# A nanobody against a stress-response A/B barrel protein

A proline on a surface helix, with a phenylalanine beside it, marked the centre of this site. The target was a stress-response A/B barrel domain-containing protein from Bacillota, possibly just one domain of it, and the binder was a nanobody. Every structure and binding outcome here was computed, not measured.

Target sequence: MKHIVLIKLKERTEENQSAVAGILKKMNVLTIPYVHSFYVGEDFLNSDRSYDVLLEVDLDKNDLEKYASNPFHLMIKKEFAPYMDHSVTIDVD

Starting nanobody: DVQLVESGGGLVQPGGSLRLSCAASESLSSIDVVAWYRQGPGEQRELVAVIIKSGSTMYADSVKGRFTISRDNAKNMVYLLMSNLRPEDTAVYYCNRDDDDPWGQGTQVTVSS

Numbering runs sequentially along each chain, without an antibody scheme. Initially, the nanobody's Val33, Ala35, Leu47 and Val50 surrounded target Pro71, while CDR2 covered target Phe72 and CDR3 reached target Ser69. Each trial changed the template, meaning the best nanobody so far.

## CDR3 and target Ser69

Trial 1 combined p.Ser56Ile and p.Asp98Ser. Ser56 had no steady contact, while Asp98 lay against target Ser69 and hydrogen-bonded to it. The pair far outperformed the starting design in silico and became the template. Ile56 settled on target Thr31 and Phe72, Ser98 kept the hydrogen bond, and nanobody Glu46 gained a salt bridge to target Lys78. Covering an aromatic ring and shedding a charge could both have helped.

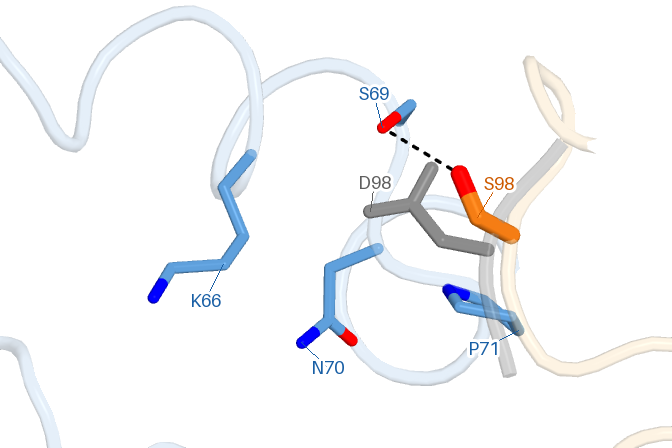
The p.Asp98Ser change near target Ser69 and Pro71, with the old side chain gray, the new one orange and the target blue. Here and below, any dashes link polar atoms that lie close in one sampled model; a bond that most other predictions lack is treated as absent in the text.

Trial 2 made p.Val33Thr and p.Ser98Lys, replacing a valine on target Pro71 and the serine bonded to target Ser69. In silico, this underperformed badly. Thr33 still met Pro71, and Lys98 leaned on both target residues without the hydrogen bond. That loss, or a hydroxyl against the nonpolar proline, may have been costly.

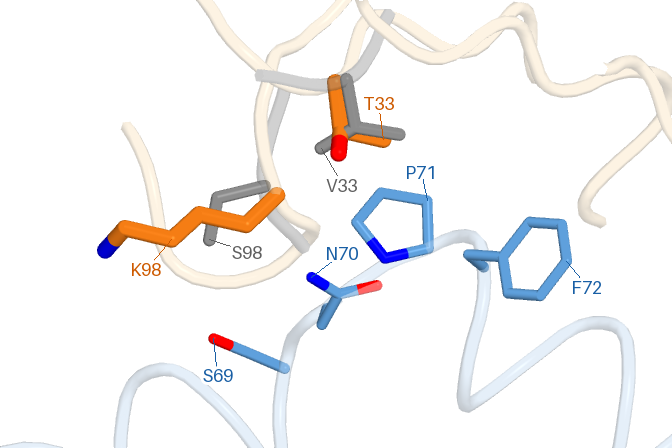
The p.Val33Thr and p.Ser98Lys changes beside target Ser69 and Pro71.

## Around target Pro71 and Phe72

In trial 3, p.Val50Ile altered a residue nestled against target Pro71, Phe72 and Met75, and p.Ile56Val shortened the one on target Thr31 and Phe72. The variant underperformed heavily in silico. No reliable binding arrangement emerged, so crowding at position 50 is only a guess.

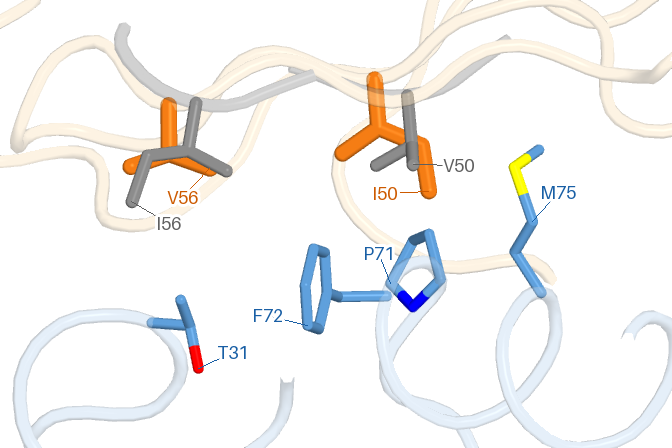
The p.Val50Ile and p.Ile56Val changes with target Thr31, Pro71, Phe72 and Met75.

Trial 4 paired p.Ile52Tyr with p.Tyr59Ala. Ile52 had rested on target Thr31 and Phe72, whereas Tyr59 only grazed target Met75. This design fell far short of the template in silico. Its placement was uncertain; perhaps a ring did not fit at 52, or CDR2 missed the support of Tyr59.

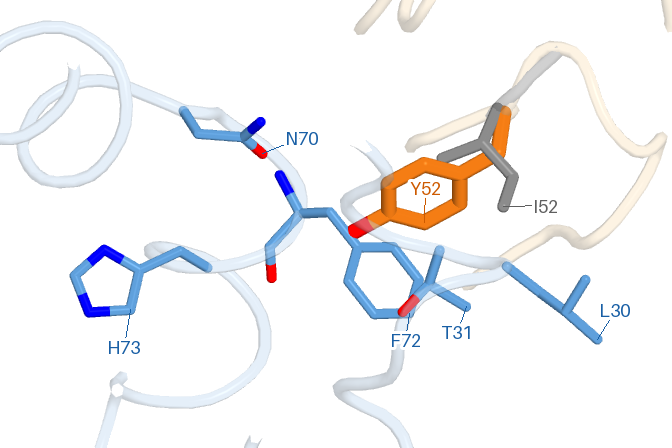
The p.Ile52Tyr change laid onto the template's pose, near target Thr31 and Phe72.

Trial 5 tested p.Val33Tyr and p.Tyr59Phe, at the contact with target Pro71 and the faint one with target Met75. It matched the template in silico and was not kept. Tyr33 spread across target Asn70, Pro71 and Phe72, hydrogen-bonding to Asn70 and the target's Thr31 backbone. Those gains may have been offset as nanobody Asp99 lost its hold on target Ser69 and Leu74.

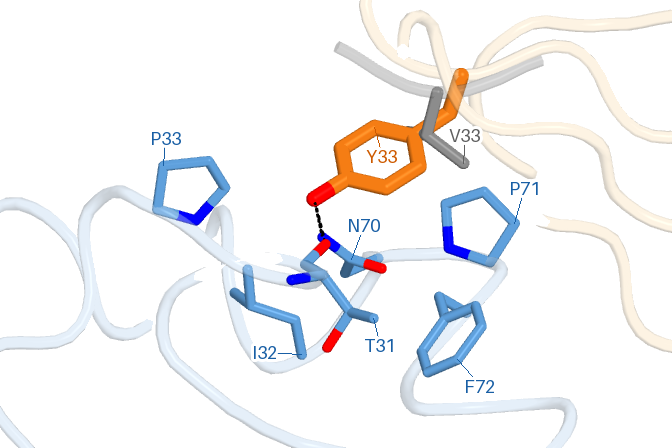
The p.Val33Tyr change among target Thr31, Asn70, Pro71 and Phe72.

Trial 6 replaced two valines on target Pro71, through p.Val33Met and p.Val50Gly; Val50 also touched target Phe72 and Met75. Severe underperformance followed in silico. The complex could not be modelled with confidence, plausibly because glycine left a hollow in the hydrophobic centre.

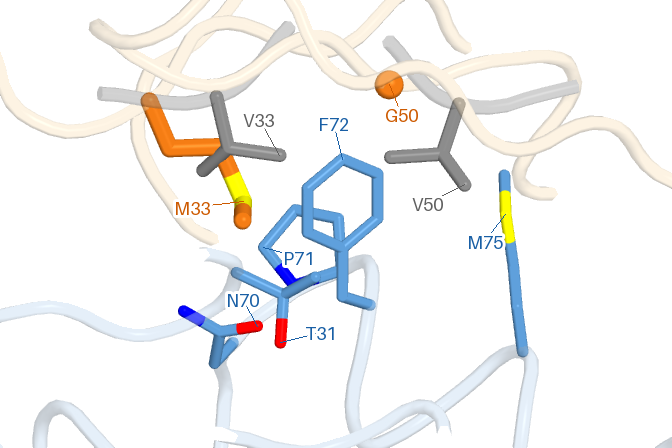
The p.Val33Met and p.Val50Gly changes facing target Pro71, Phe72 and Met75.

With p.Ile52Phe and p.Ile56Trp, trial 7 exchanged both isoleucines on target Thr31 and Phe72 for aromatics. It underperformed by a wide margin in silico. No dependable pose was found, and the neighbouring rings may have been too bulky.

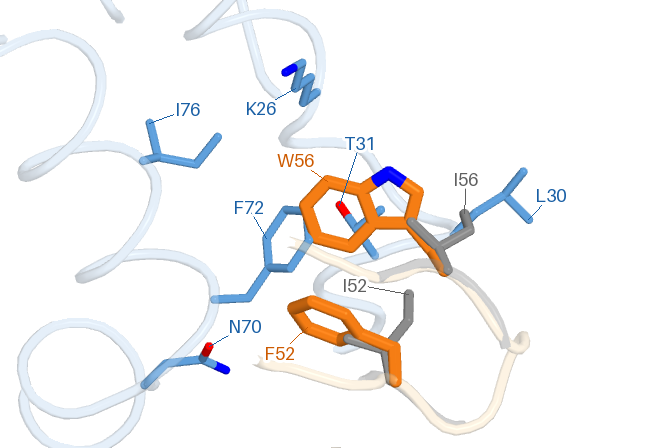
The p.Ile52Phe and p.Ile56Trp changes laid onto the template's pose, by target Thr31 and Phe72.

## The target's helical face and its edges

Trial 8 introduced p.Asp32Tyr and p.Asp99Trp. Asp32 had brushed target Pro33 and Tyr34; Asp99 touched target Leu74 and shared a backbone hydrogen bond with target Ser69. The pair underperformed in silico. Tyr32 reached Pro33 and Trp99 kept the backbone bond, but the Leu74 contact and the salt bridge to target Lys78 disappeared, possibly outweighing the gain.

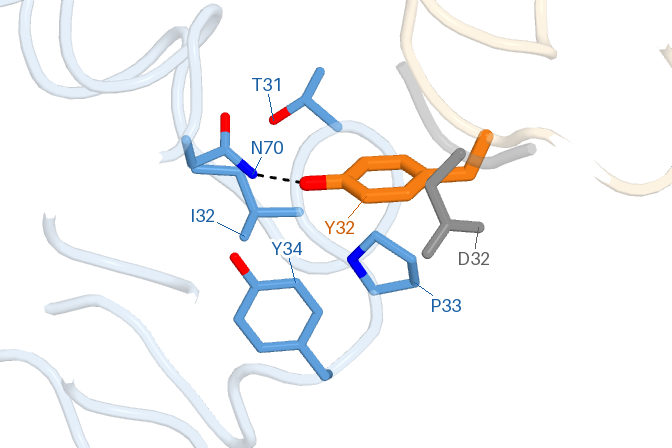
The p.Asp32Tyr change next to target Pro33 and Tyr34.

Trial 9 brought p.Met58Leu and p.Asp99Glu. Met58 had stretched across target Lys26, Phe72, Met75, Ile76 and Glu79, while Asp99 held target Ser69 and Leu74. This version outperformed the template in silico and replaced it. Leu58 touched only the hydrophobic Phe72, Met75 and Ile76, which may suit a less flexible side chain. Glu99 kept Leu74 but lost the backbone bond, and nanobody Asp100 bonded to Ser69 instead. The salt bridge to target Lys78 was lost.

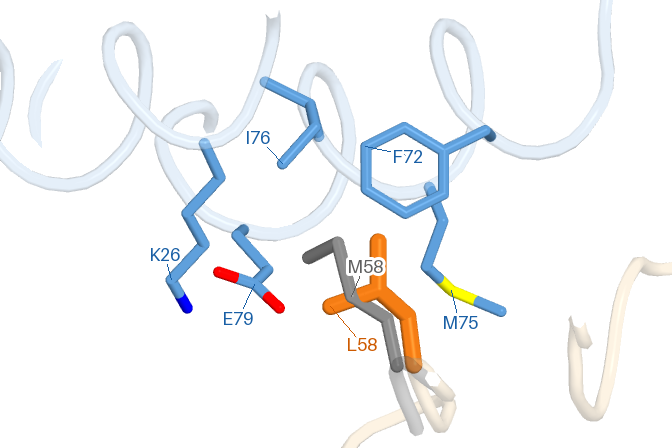
The p.Met58Leu change over target Phe72, Met75 and Ile76.

Trial 10 combined p.Ile56Trp and p.Arg97Tyr. Ile56 now only skimmed target Thr31 and Phe72, and Arg97 hardly reached target Pro71. The design underperformed sharply in silico. As with the earlier Trp56 variant, no convincing complex formed, hinting at limited room there.

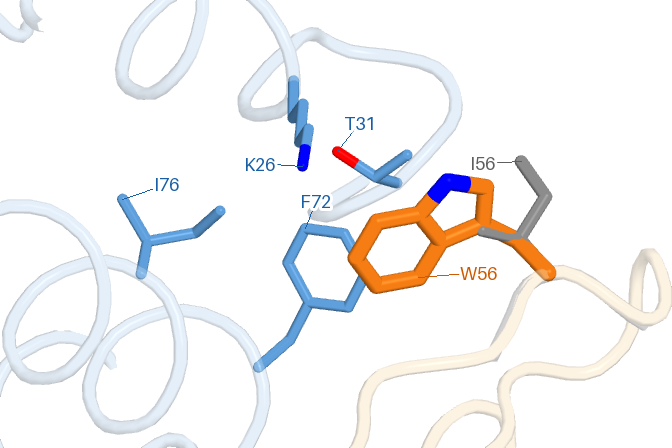
The p.Ile56Trp change laid onto the template's pose, near target Thr31 and Phe72.

In trial 11, p.Leu58Phe replaced the leucine on target Phe72, Met75 and Ile76, and p.Ser98Val removed the hydroxyl bonded to target Ser69. In silico, the template far outperformed it. Its pose was unresolved, leaving both a rigid ring and a missing hydrogen bond as suspects.

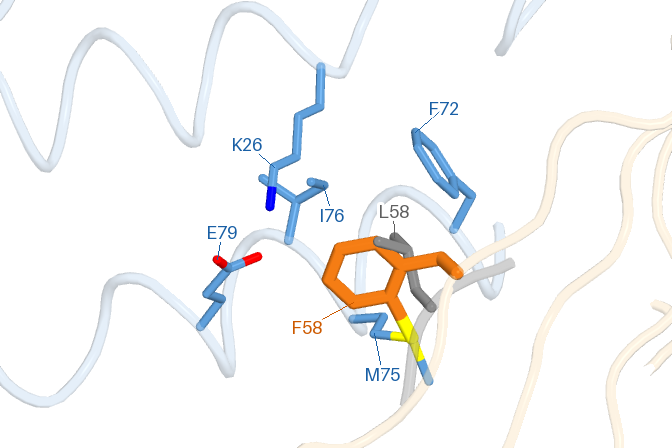
The p.Leu58Phe change facing target Phe72, Met75 and Ile76.

Trial 12 restored two starting residues with p.Ile56Ser and p.Glu99Asp, at the light contact with target Thr31 and Phe72 and the contact with target Leu74. It underperformed greatly in silico. Ser56 made no lasting contact; Asp99 regained its backbone bond to target Ser69 as nanobody Asp100 lost its own bond there. Because Asp99 had served in an earlier template, losing isoleucine seems the likelier cause.

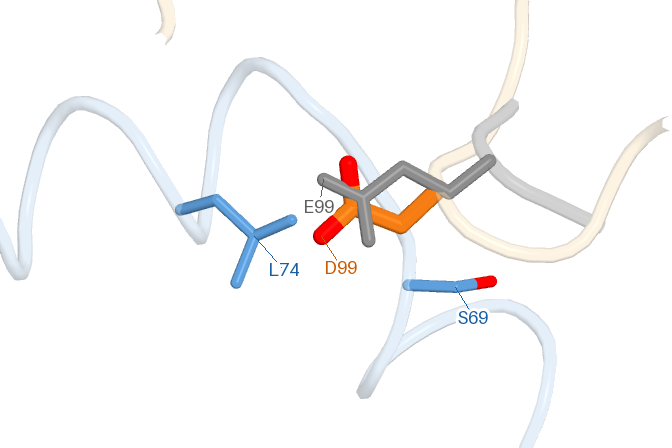
The p.Glu99Asp change beside target Ser69 and Leu74.

Trial 13 made p.Ile52Thr, against target Thr31 and Phe72, and p.Leu58Arg, against target Phe72, Met75 and Ile76. The result was level in silico, and the template stayed. Thr52 preserved its contacts. Arg58 retained Phe72 and formed a salt bridge with target Glu79, but left Met75 and Ile76 and approached the positive target Lys26, so gains and losses may have cancelled.

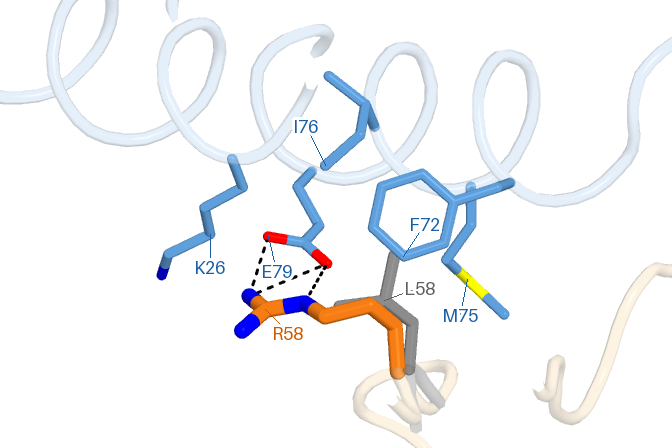
The p.Leu58Arg change with target Lys26, Phe72 and Glu79.

Trial 14 tried p.Ile56Leu and p.Ser98Arg, where isoleucine grazed target Thr31 and Phe72 and serine bonded to target Ser69. These changes underperformed in silico. Leu56 rested on Phe72 alone. Arg98 kept a bond to Ser69 but lay against target Lys66, perhaps an unwelcome neighbour for another positive charge.

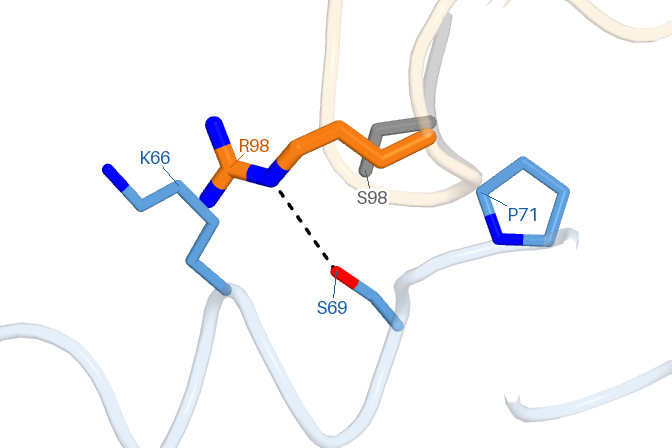
The p.Ser98Arg change near target Lys66 and Ser69.

Trial 15 neutralised two CDR3 acids with p.Glu99Gln and p.Asp100Asn. They had touched target Leu74 and bonded to target Ser69, respectively. The variant tied the template in silico and was set aside. Both amides made only glancing contacts, suggesting that these charges were dispensable.

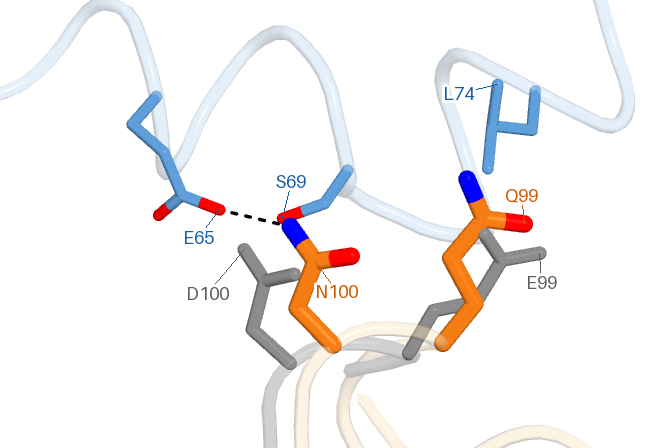
The p.Glu99Gln and p.Asp100Asn changes near target Glu65, Ser69 and Leu74.

Trial 16 joined p.Val33Phe, on target Pro71, to p.Leu58Val, on target Phe72, Met75 and Ile76. Underperformance in silico was severe. No trustworthy pose resulted. Tyrosine had fitted at 33, so bulk alone is a poor explanation; the missing hydroxyl or the shorter reach at 58 may have mattered.

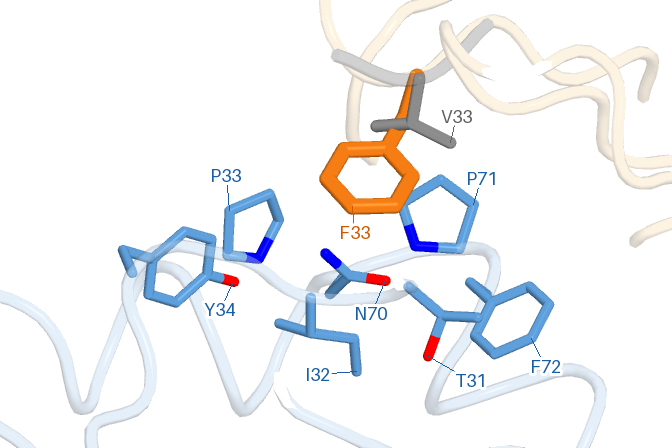
The p.Val33Phe change by target Asn70, Pro71 and Phe72.

Trial 17 applied p.Asp32Asn at the faint contact with target Pro33, and p.Leu58His over target Phe72, Met75 and Ile76. It trailed far behind in silico. Asn32 moved onto Pro33, while His58 bonded to target Glu79 and lost Ile76. A polar ring may cover this patch poorly, though the contacts hardly explain so large a drop.

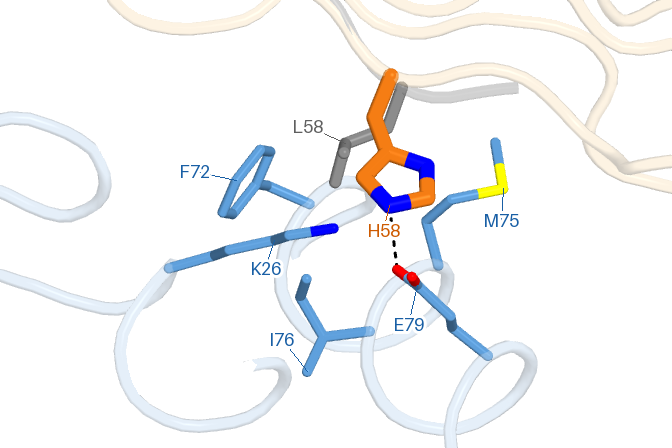
The p.Leu58His change with target Phe72, Met75, Ile76 and Glu79.

## The target's Leu30 and Thr31 loop

Trial 18 trimmed two side chains with p.Ile52Ala and p.Asp101Gly. Ile52 lay on target Thr31 and Phe72, and Asp101 had no stable contact. The design outperformed the template in silico and took its place. Ala52 kept both contacts, nanobody Tyr37 reached target Pro71, and the salt bridge to target Lys78 returned. Less bulk at 52 may have allowed closer seating, although a more flexible CDR3 could also have contributed.

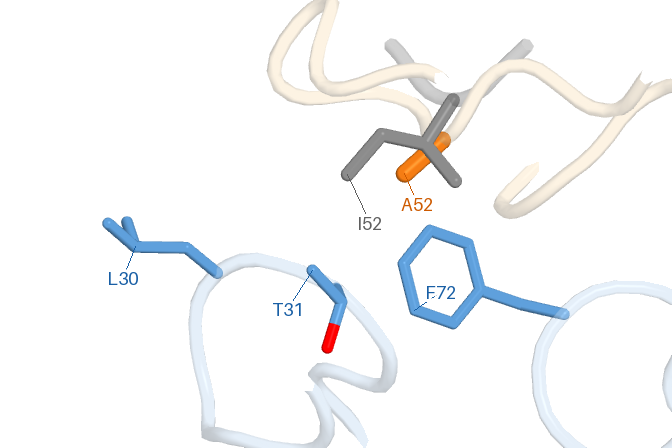
The p.Ile52Ala change beside target Leu30, Thr31 and Phe72.

Trial 19 paired p.Ser54Asp with p.Tyr59Phe. Ser54 touched target Leu30 and hydrogen-bonded to its backbone; Tyr59 brushed target Met75 and Glu79. In silico, the variant underperformed substantially. Asp54 stayed on Leu30 without the bond, and the nanobody's bonds to target Lys78 vanished. Phe59 had been tolerated in trial 5, so suspicion falls on aspartate, which normally cannot donate a hydrogen bond to a backbone carbonyl.

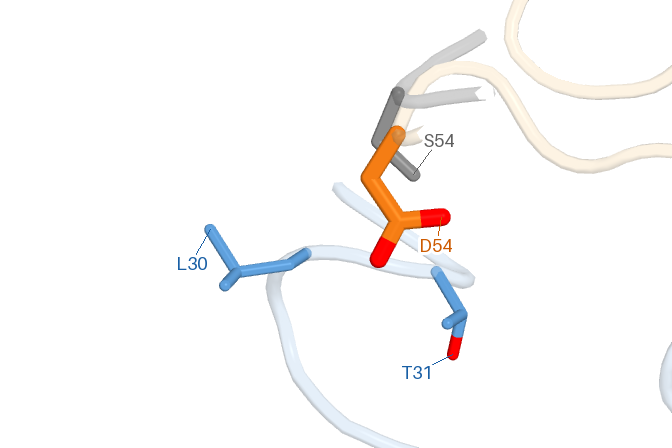
The p.Ser54Asp change next to target Leu30 and Thr31.

## The whole interface

The best design came from trial 18 and carried p.Ile52Ala, p.Ser56Ile, p.Met58Leu, p.Asp98Ser, p.Asp99Glu and p.Asp101Gly. It far outperformed the start in silico, with a confidently predicted interface.

Final nanobody: DVQLVESGGGLVQPGGSLRLSCAASESLSSIDVVAWYRQGPGEQRELVAVIAKSGITLYADSVKGRFTISRDNAKNMVYLLMSNLRPEDTAVYYCNRSEDGPWGQGTQVTVSS

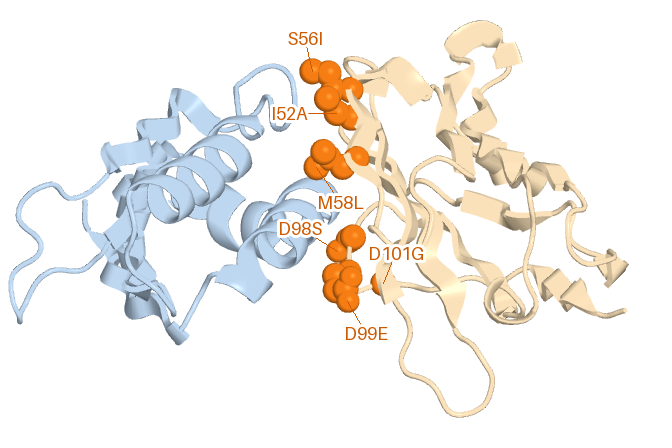
The final complex, with the target pale blue, the nanobody pale orange and side chains that differ from the start as orange spheres.

Changes came in pairs, so individual preferences remain inferences. The predictions favor hydrophobic cover for target Pro71, Phe72, Met75 and Ile76, supplied by nanobody Val33, Tyr37, Leu47 and Val50, a small residue at 52, isoleucine at 56 and leucine at 58. Around that core, they favor nanobody serines at 54 and 98 for hydrogen bonds to target Leu30 and Ser69, with nanobody Glu46 facing target Lys78.

They weigh against resizing nanobody Val50, aromatic rings at 52, 56 or 58, an acid at 54 and long positive side chains at 98. Extra polar bonds from nanobody Tyr33 or Arg58 were tolerated but came with no predicted gain.